# Fitting a helical minibinder to ribosomal protein uS7

The site on small ribosomal subunit protein uS7 posed a mixed chemical problem. A binder had to accommodate charged side chains, small alanines and exposed aromatic rings, spread over a helix, neighbouring strands and a terminal loop.

Target sequence: MPRRREVPKRDVLPDPKFGSVELTKFMNVLMIDGKKSVAERIVYGALEQIEKKTGKVAIEVFNEAIANAKPIVEVKSRRVGGANYQVPVEVRPSRRLALAMRWVRDAARKRGEKSMDLRLAGELIDASEGRGGALKKREEVHRMAEANKAFSHFRF

Starting binder sequence: SLQALLDAGERSDDPTLRRIVRQLKQNLEAVAKAFEDDAGDAEAQAFLAKLKQALRESFRRVFGNADDVDELLAEERRRQ

Predicted starting complex, target first:
Amino acid sequence: MPRRREVPKRDVLPDPKFGSVELTKFMNVLMIDGKKSVAERIVYGALEQIEKKTGKVAIEVFNEAIANAKPIVEVKSRRVGGANYQVPVEVRPSRRLALAMRWVRDAARKRGEKSMDLRLAGELIDASEGRGGALKKREEVHRMAEANKAFSHFRF
Amino acid sequence: SLQALLDAGERSDDPTLRRIVRQLKQNLEAVAKAFEDDAGDAEAQAFLAKLKQALRESFRRVFGNADDVDELLAEERRRQ
């Protein structure tokens, strides 16, 4: 029998409380050293804080925050003739989700609240309302791509 | 001119715009190096002029306000 078999794709399971695959993906983005229970506690704690602070349905705030943070375009380095250029490229849907989750995580970590669940709650609320550090990063990425738009039309 | 826009952007208090200017200058240096051997070629120079014009238009859009951009360029000319 060959040592290498066709490996079945591994689906990310829905989270146990909300049945959300995207919430589980976000827990995986937060996870350090395989400690999923710590990531779960942080995420569920953040959702509780969102509900307490806003009175809104927390999973809907999370979904809106992630949707608002997704980029459409970014710059990518290309090497042509011994020179590097930054050229705008459209972001694939799966990468849009991954970037949004990463930017929310990174933005939350930079916040000044006392604990990570409070930091994440604040960032998710802000992102759902069209502001915050993750959306600033998205805007940065888009402005960089726009400024370099001419390089996508000129090949050397 | 594109250089005037880049100079105005470099003096901006917007750190994102300053980073954009740095990246555009790097790309232009790479393009200039790629065309080094064609400096006297009229087609190469026309191509570079078209590229610089297209960059000027795209960069102007990331300033955020076109009227402010024109005013800043007029101020730069008066300083020189």

All structures and binding effects described here, however plausible, were predicted rather than measured.

Helices 2 and 3 of the 80-residue binder lay against the target helix that carried Glu140 through Phe151. Each variant was made by substitution in the best binder so far, called the reference, and was compared with it. Substitutions were carried forward only when a variant became the new reference.

## p.Phe35Tyr

With p.Phe35Tyr, predicted engagement was comparable to the reference. On helix 2, phenylalanine had rested against target Phe156. Tyrosine kept that contact and also reached Phe154, without evident benefit.

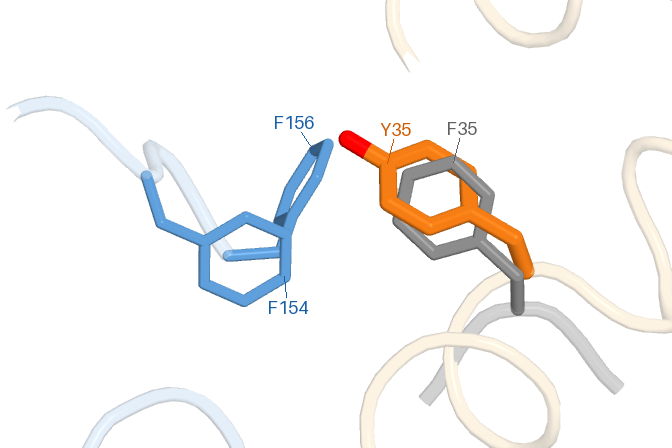
The p.Phe35Tyr site, with the old side chain in gray, the new one in orange, and target Phe154 and Phe156 in blue. In every panel, a dashed line is a polar contact in that particular model; the text follows the consensus of the predictions, so the two can differ.

## p.Leu55Arg

In brief, the prediction for p.Leu55Arg was far worse. The helix 3 leucine had covered target Ala150 and Phe151, whereas the variant could not be placed reliably. Burying a charge against this nonpolar patch was probably costly.

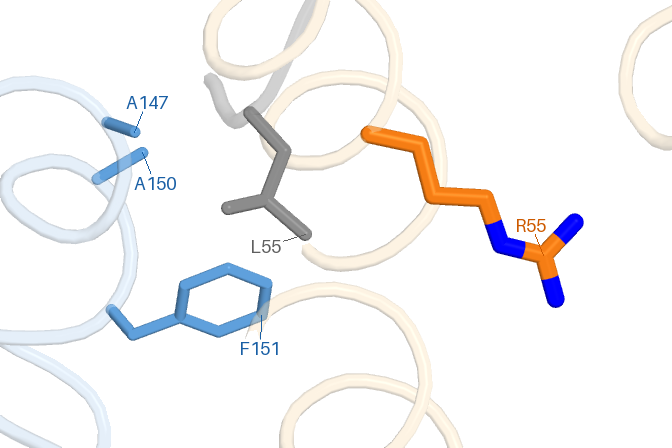
The p.Leu55Arg site beside target Ala147, Ala150 and Phe151.

## p.Thr16Ser

The substitution p.Thr16Ser was modelled as a probable wash. Threonine on helix 2 had touched target Glu140 and Arg143, while serine touched only Glu140. Binder Ser58 and Val62 also lost hydrogen bonds, yet the methyl group appeared dispensable.

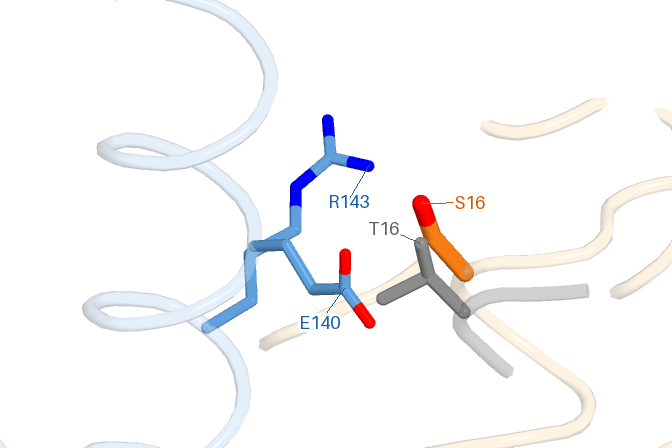
The p.Thr16Ser site with target Glu140 and Arg143.

## p.Leu24Met, p.Leu28Tyr, p.Lys50Leu and p.Val62Tyr

The predicted outcome of p.Leu24Met, p.Leu28Tyr, p.Lys50Leu and p.Val62Tyr was a large loss of engagement. No dependable complex emerged. Binder Leu24 and Val62 had both fitted against target Ala147, so crowding was plausible, but no single substitution could be blamed.

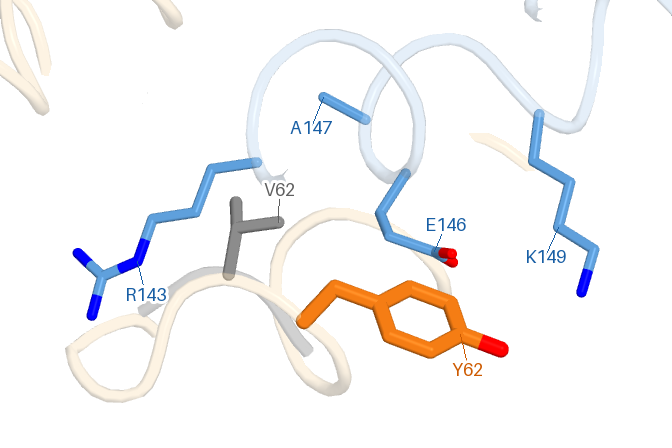
The p.Val62Tyr site among target Arg143, Glu146, Ala147 and Lys149.

## p.Asp14Gln, p.Arg19Pro, p.Ile20Val and p.Ala54Asp

Together, p.Asp14Gln, p.Arg19Pro, p.Ile20Val and p.Ala54Asp reduced predicted engagement and left the binder's position uncertain. They removed the salt-bridge partners of target Arg143 and Glu140, and proline may have distorted helix 2, although these effects were not separated.

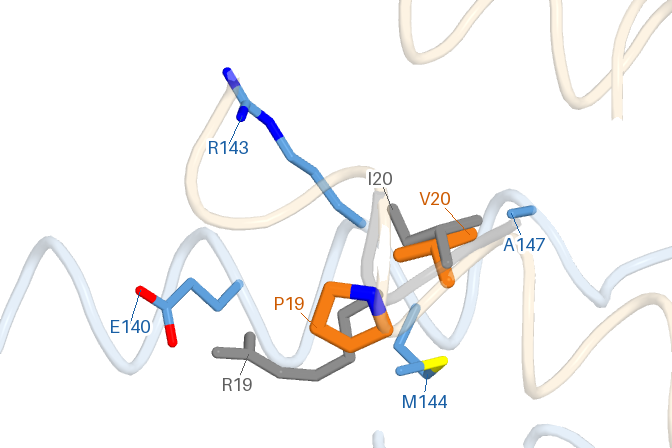
The p.Ile20Val and p.Arg19Pro sites near target Glu140, Arg143 and Met144.

## p.Leu17Ile, p.Arg19Tyr, p.Gln23Met and p.Arg61Ile

In a word, the prediction for p.Leu17Ile, p.Arg19Tyr, p.Gln23Met and p.Arg61Ile was worse. The two arginines had paired with target Glu140 and Glu146. Losing both charges may have contributed, but the model was too uncertain to show new contacts.

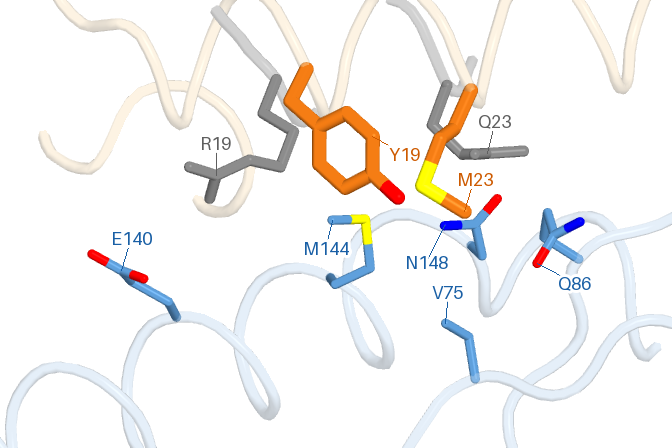
The p.Gln23Met and p.Arg19Tyr sites near target Gln86, Glu140, Met144 and Asn148.

## p.Asp14Ser

Alone, p.Asp14Ser was computed to be a probable impairment. Aspartate in the binder loop had formed a salt bridge with target Arg143. Neutral serine gave no reliable arrangement, suggesting that the charge pair helped to anchor the binder.

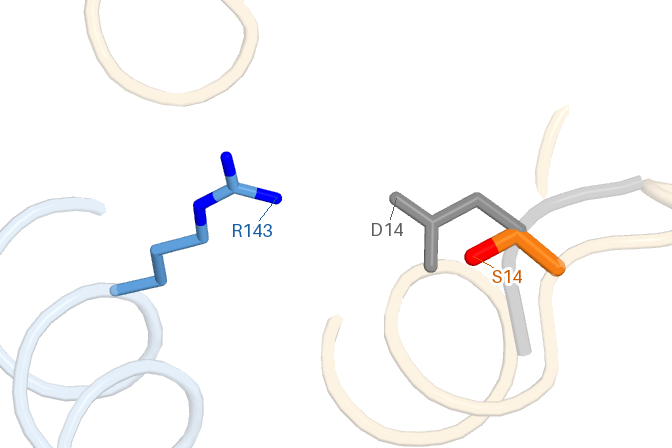
The p.Asp14Ser site beside target Arg143.

## p.Asn27Phe, p.Ser58Met, p.Phe59Tyr and p.Arg61Lys

Combining p.Asn27Phe, p.Ser58Met, p.Phe59Tyr and p.Arg61Lys brought a large predicted loss, with no convincing fit. Binder Asn27 had hydrogen-bonded to target Asn148 and the Gln86 backbone, and binder Ser58 to the target Ala147 backbone. Their bulky, nonpolar replacements lacked equivalent donors, one possible cause among several.

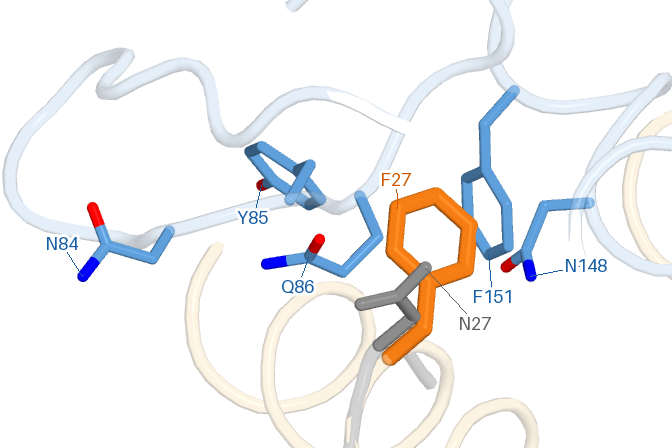
The p.Asn27Phe site, overlaid on the earlier design's pose, with target Tyr85, Gln86, Asn148 and Phe151.

## p.Phe47Gln

The substitution p.Phe47Gln improved predicted engagement, and this variant became the reference. Phenylalanine on helix 3 had leaned on target Phe154, which glutamine only grazed. Meanwhile, binder Gln23 gained a hydrogen bond to target Asn148, and binder Ala34 met target Phe156. Removing the ring may have let helix 2 settle more favorably.

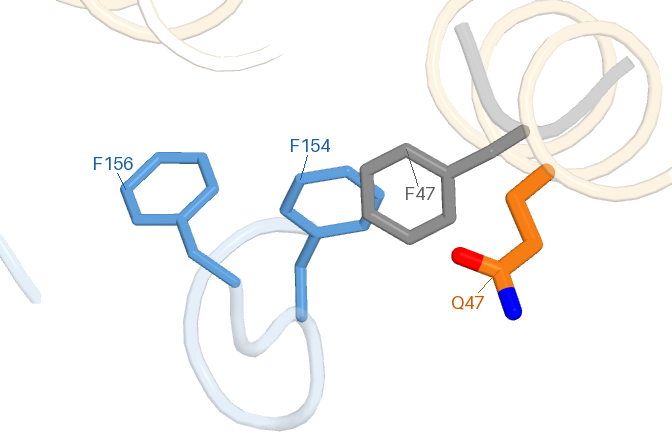
The p.Phe47Gln site with target Phe154 and Phe156.

## p.Arg61Leu

The computed verdict on p.Arg61Leu was, simply, worse. Arginine on helix 3 had formed a salt bridge with target Glu146, which leucine scarcely reached, so the positive charge seemed useful. Binder Gln23 also lost its bond to target Asn148.

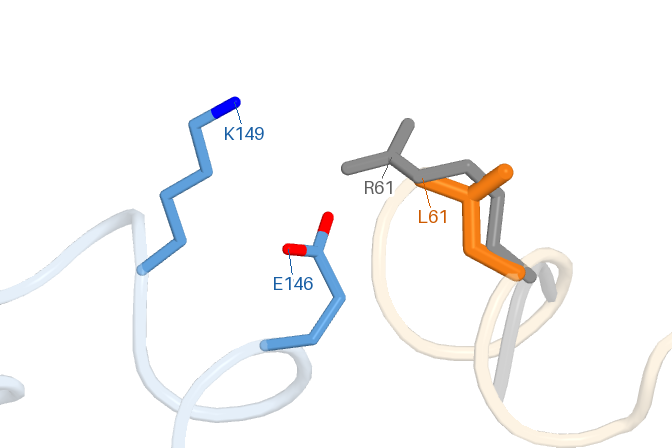
The p.Arg61Leu site near target Glu146 and Lys149.

## p.Leu24Ala

Modelling marked p.Leu24Ala as a probable impairment. Leucine on helix 2 had nestled against target Ala147 and Asn148, whereas alanine made no lasting contact and probably left a gap. Binder Phe59 now met target Ala147, but binder Gln23 lost its bond to target Asn148.

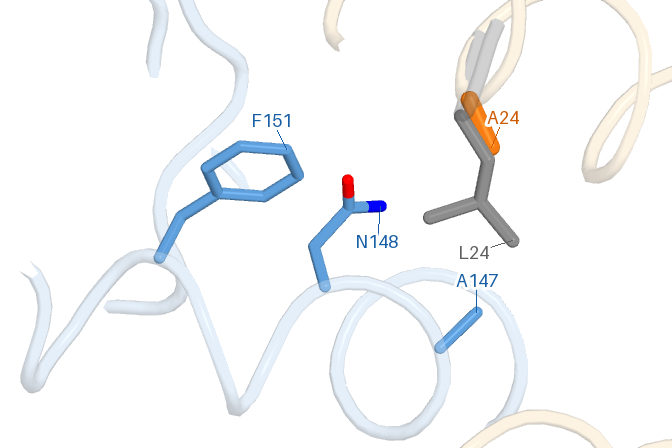
The p.Leu24Ala site facing target Ala147, Asn148 and Phe151.

## p.Val62His

The predicted outcome of p.Val62His was a loss. Histidine on helix 3 gained a hydrogen bond to target Glu146, but gave up valine's packing against target Ala147 and its backbone bond to target Arg143. The new polar contact apparently did not make up for a compact nonpolar fit.

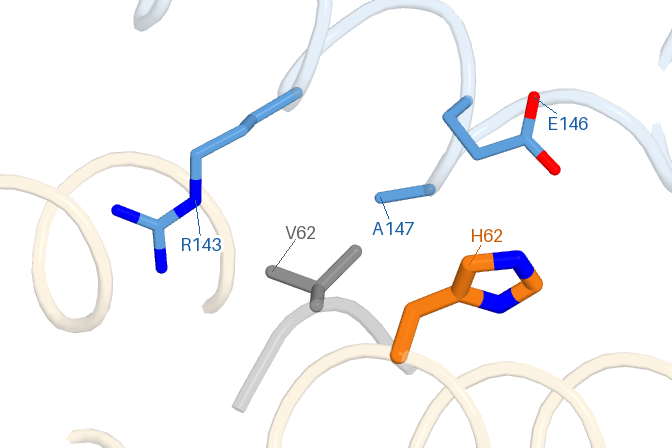
The p.Val62His site beside target Arg143, Glu146 and Ala147.

## p.Ala30Val

With p.Ala30Val, modelled engagement improved, and the substitution joined p.Phe47Gln in the reference. Alanine on helix 2 had only brushed target Ala83 and Tyr85, while valine packed against the Tyr85 ring. This added nonpolar surface seemingly outweighed the contacts lost between binder Val31 and target Phe151, and binder Phe35 and target Phe156.

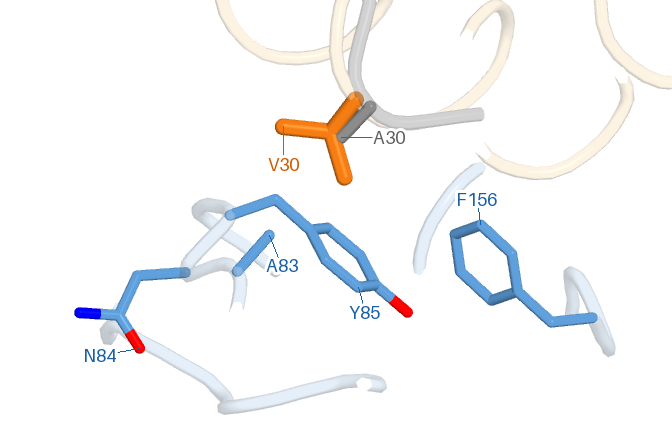
The p.Ala30Val site with target Ala83, Asn84, Tyr85 and Phe156.

## p.Val31Phe

In short, p.Val31Phe was predicted to be far worse. Valine on helix 2 had touched target Phe154 and Phe156, and phenylalanine added Tyr85 and Phe151. However, binder Asn27, Leu28 and Phe35 each lost packing, suggesting that the ring gained its contacts by displacing its neighbours.

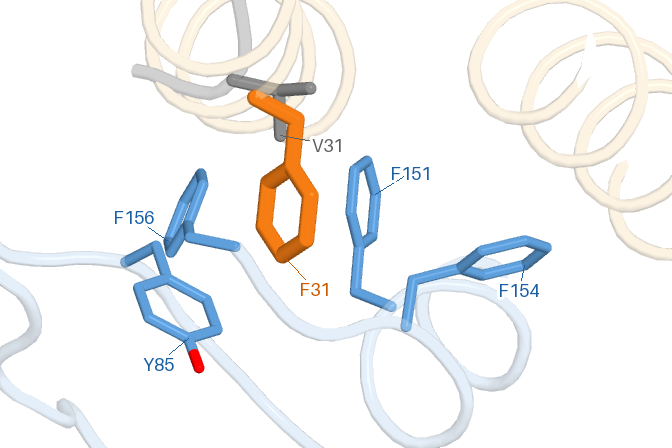
The p.Val31Phe site among target Tyr85, Phe151, Phe154 and Phe156.

## p.Leu48Lys

The substitution p.Leu48Lys was computed to be a severe impairment, without a trustworthy placement. The helix 3 leucine had hardly touched target Phe154, so interface contacts did not explain the result. Lysine may instead have disturbed the binder's own core.

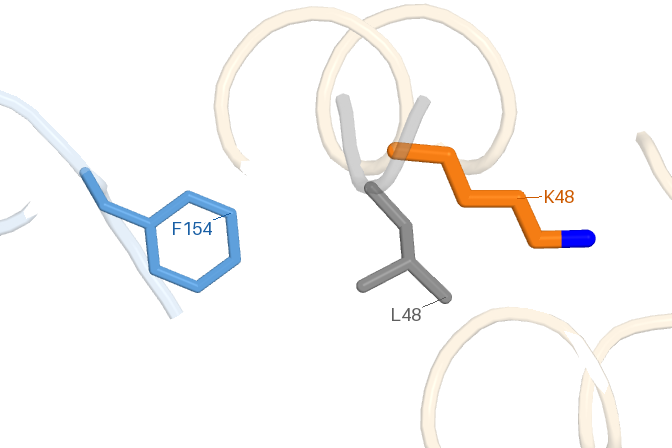
The p.Leu48Lys site, overlaid on the earlier design's pose, near target Phe154.

## p.Gln23Ser, p.Asp38Lys, p.Gln53Glu and p.Ala74Glu

The predicted outcome of p.Gln23Ser, p.Asp38Lys, p.Gln53Glu and p.Ala74Glu was an improvement, and all four entered the reference. Serine on helix 2 kept glutamine's contacts with target Met144 and Asn148 and added a hydrogen bond to Gln86. Binder Val31 also regained target Phe151. The other three positions made no persistent target contact, but their charge changes could still have contributed.

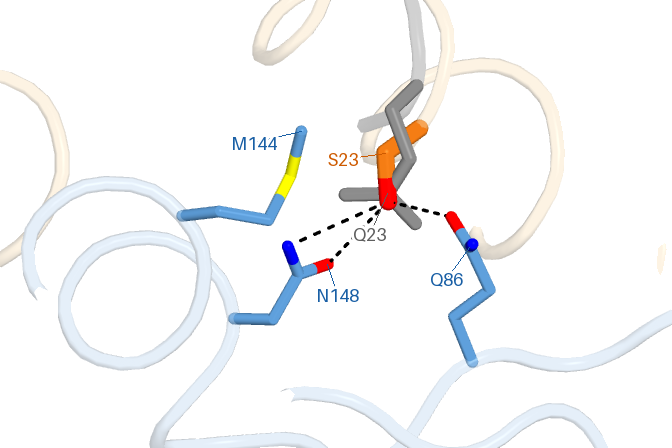
The p.Gln23Ser site with target Gln86, Met144 and Asn148.

## p.Leu24Val

After p.Leu24Val, predicted engagement remained comparable to the reference. Valine lost contact with target Asn148 but, unlike alanine earlier, still reached Ala147, which apparently sufficed.

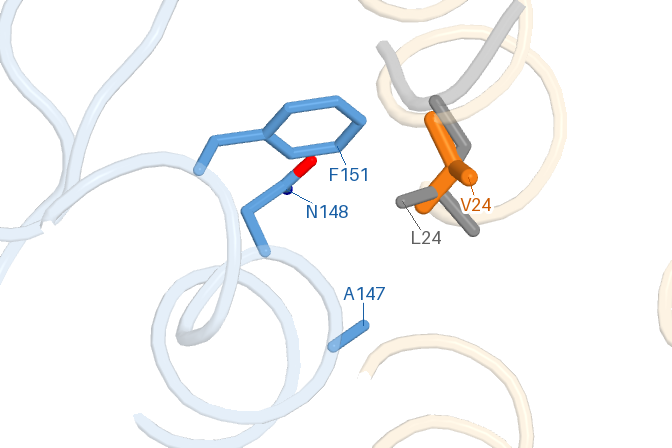
The p.Leu24Val site facing target Ala147, Asn148 and Phe151.

## p.Ser23Ala, p.Leu48Phe, p.Leu51Val and p.Leu55Tyr

The computed verdict on p.Ser23Ala, p.Leu48Phe, p.Leu51Val and p.Leu55Tyr was far worse, and no credible complex emerged. The variant removed the hydroxyl bonded to target Gln86 and Asn148 and replaced both leucines covering target Ala150 and Phe151. Any of the four substitutions could have contributed.

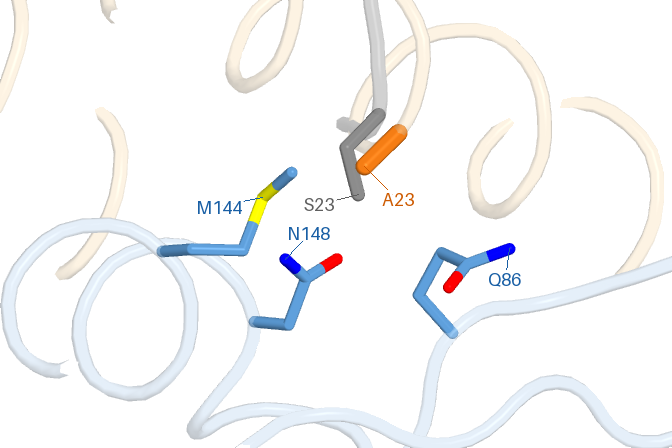
The p.Ser23Ala site near target Gln86, Met144 and Asn148.

## p.Arg19Gln

Modelling rated p.Arg19Gln a probable wash. The salt bridge from helix 2 to target Glu140 disappeared, and glutamine merely skimmed target Met144. That charge pair therefore seemed to contribute little.

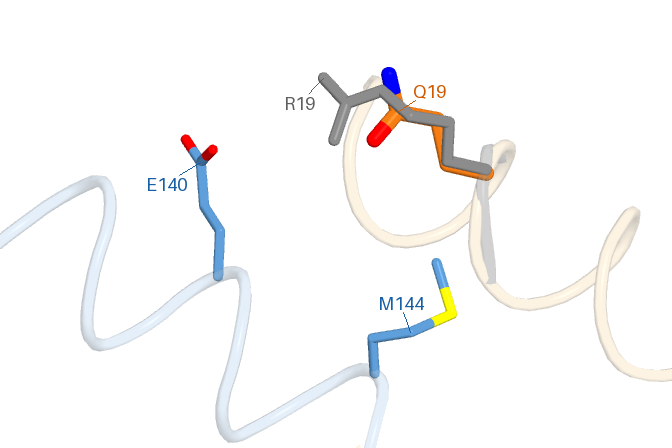
The p.Arg19Gln site with target Glu140 and Met144.

## The resulting design and the preferences of uS7

The best design carried p.Gln23Ser, p.Ala30Val, p.Asp38Lys, p.Phe47Gln, p.Gln53Glu and p.Ala74Glu. Its predicted engagement was far better than that of the starting binder, and its interface was modelled with confidence.

Final binder sequence: SLQALLDAGERSDDPTLRRIVRSLKQNLEVVAKAFEDKAGDAEAQAQLAKLKEALRESFRRVFGNADDVDELLEEERRRQ

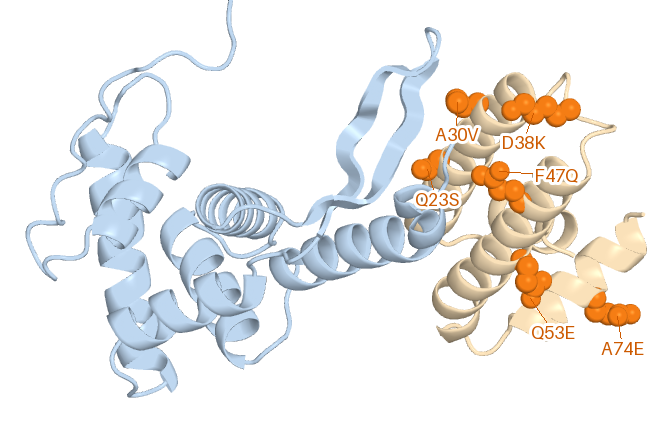
The whole final complex, with the target in pale blue, the binder in pale orange and the substituted side chains as orange spheres.

The predictions favored a centre of moderately sized aliphatic side chains. Binder Leu51 and Leu55 covered target Ala150 and Phe151, leucine or valine at binder position 24 met target Ala147, and binder Val30, Val31 and Val62 extended the packing. Around these, the favored design placed small hydrogen-bonding residues, Ser23 and Asn27, opposite target Gln86 and Asn148, and glutamine rather than phenylalanine at binder position 47. An acid at binder position 14 and a base at 61 suited target Arg143 and Glu146, whereas the salt bridge to target Glu140 appeared optional.

The predictions disfavored positive charge at binder positions 48 and 55, rings at 31 and 62, and shrinking position 24 to alanine. Overall, they favored side chains that filled the available space without disturbing their neighbours.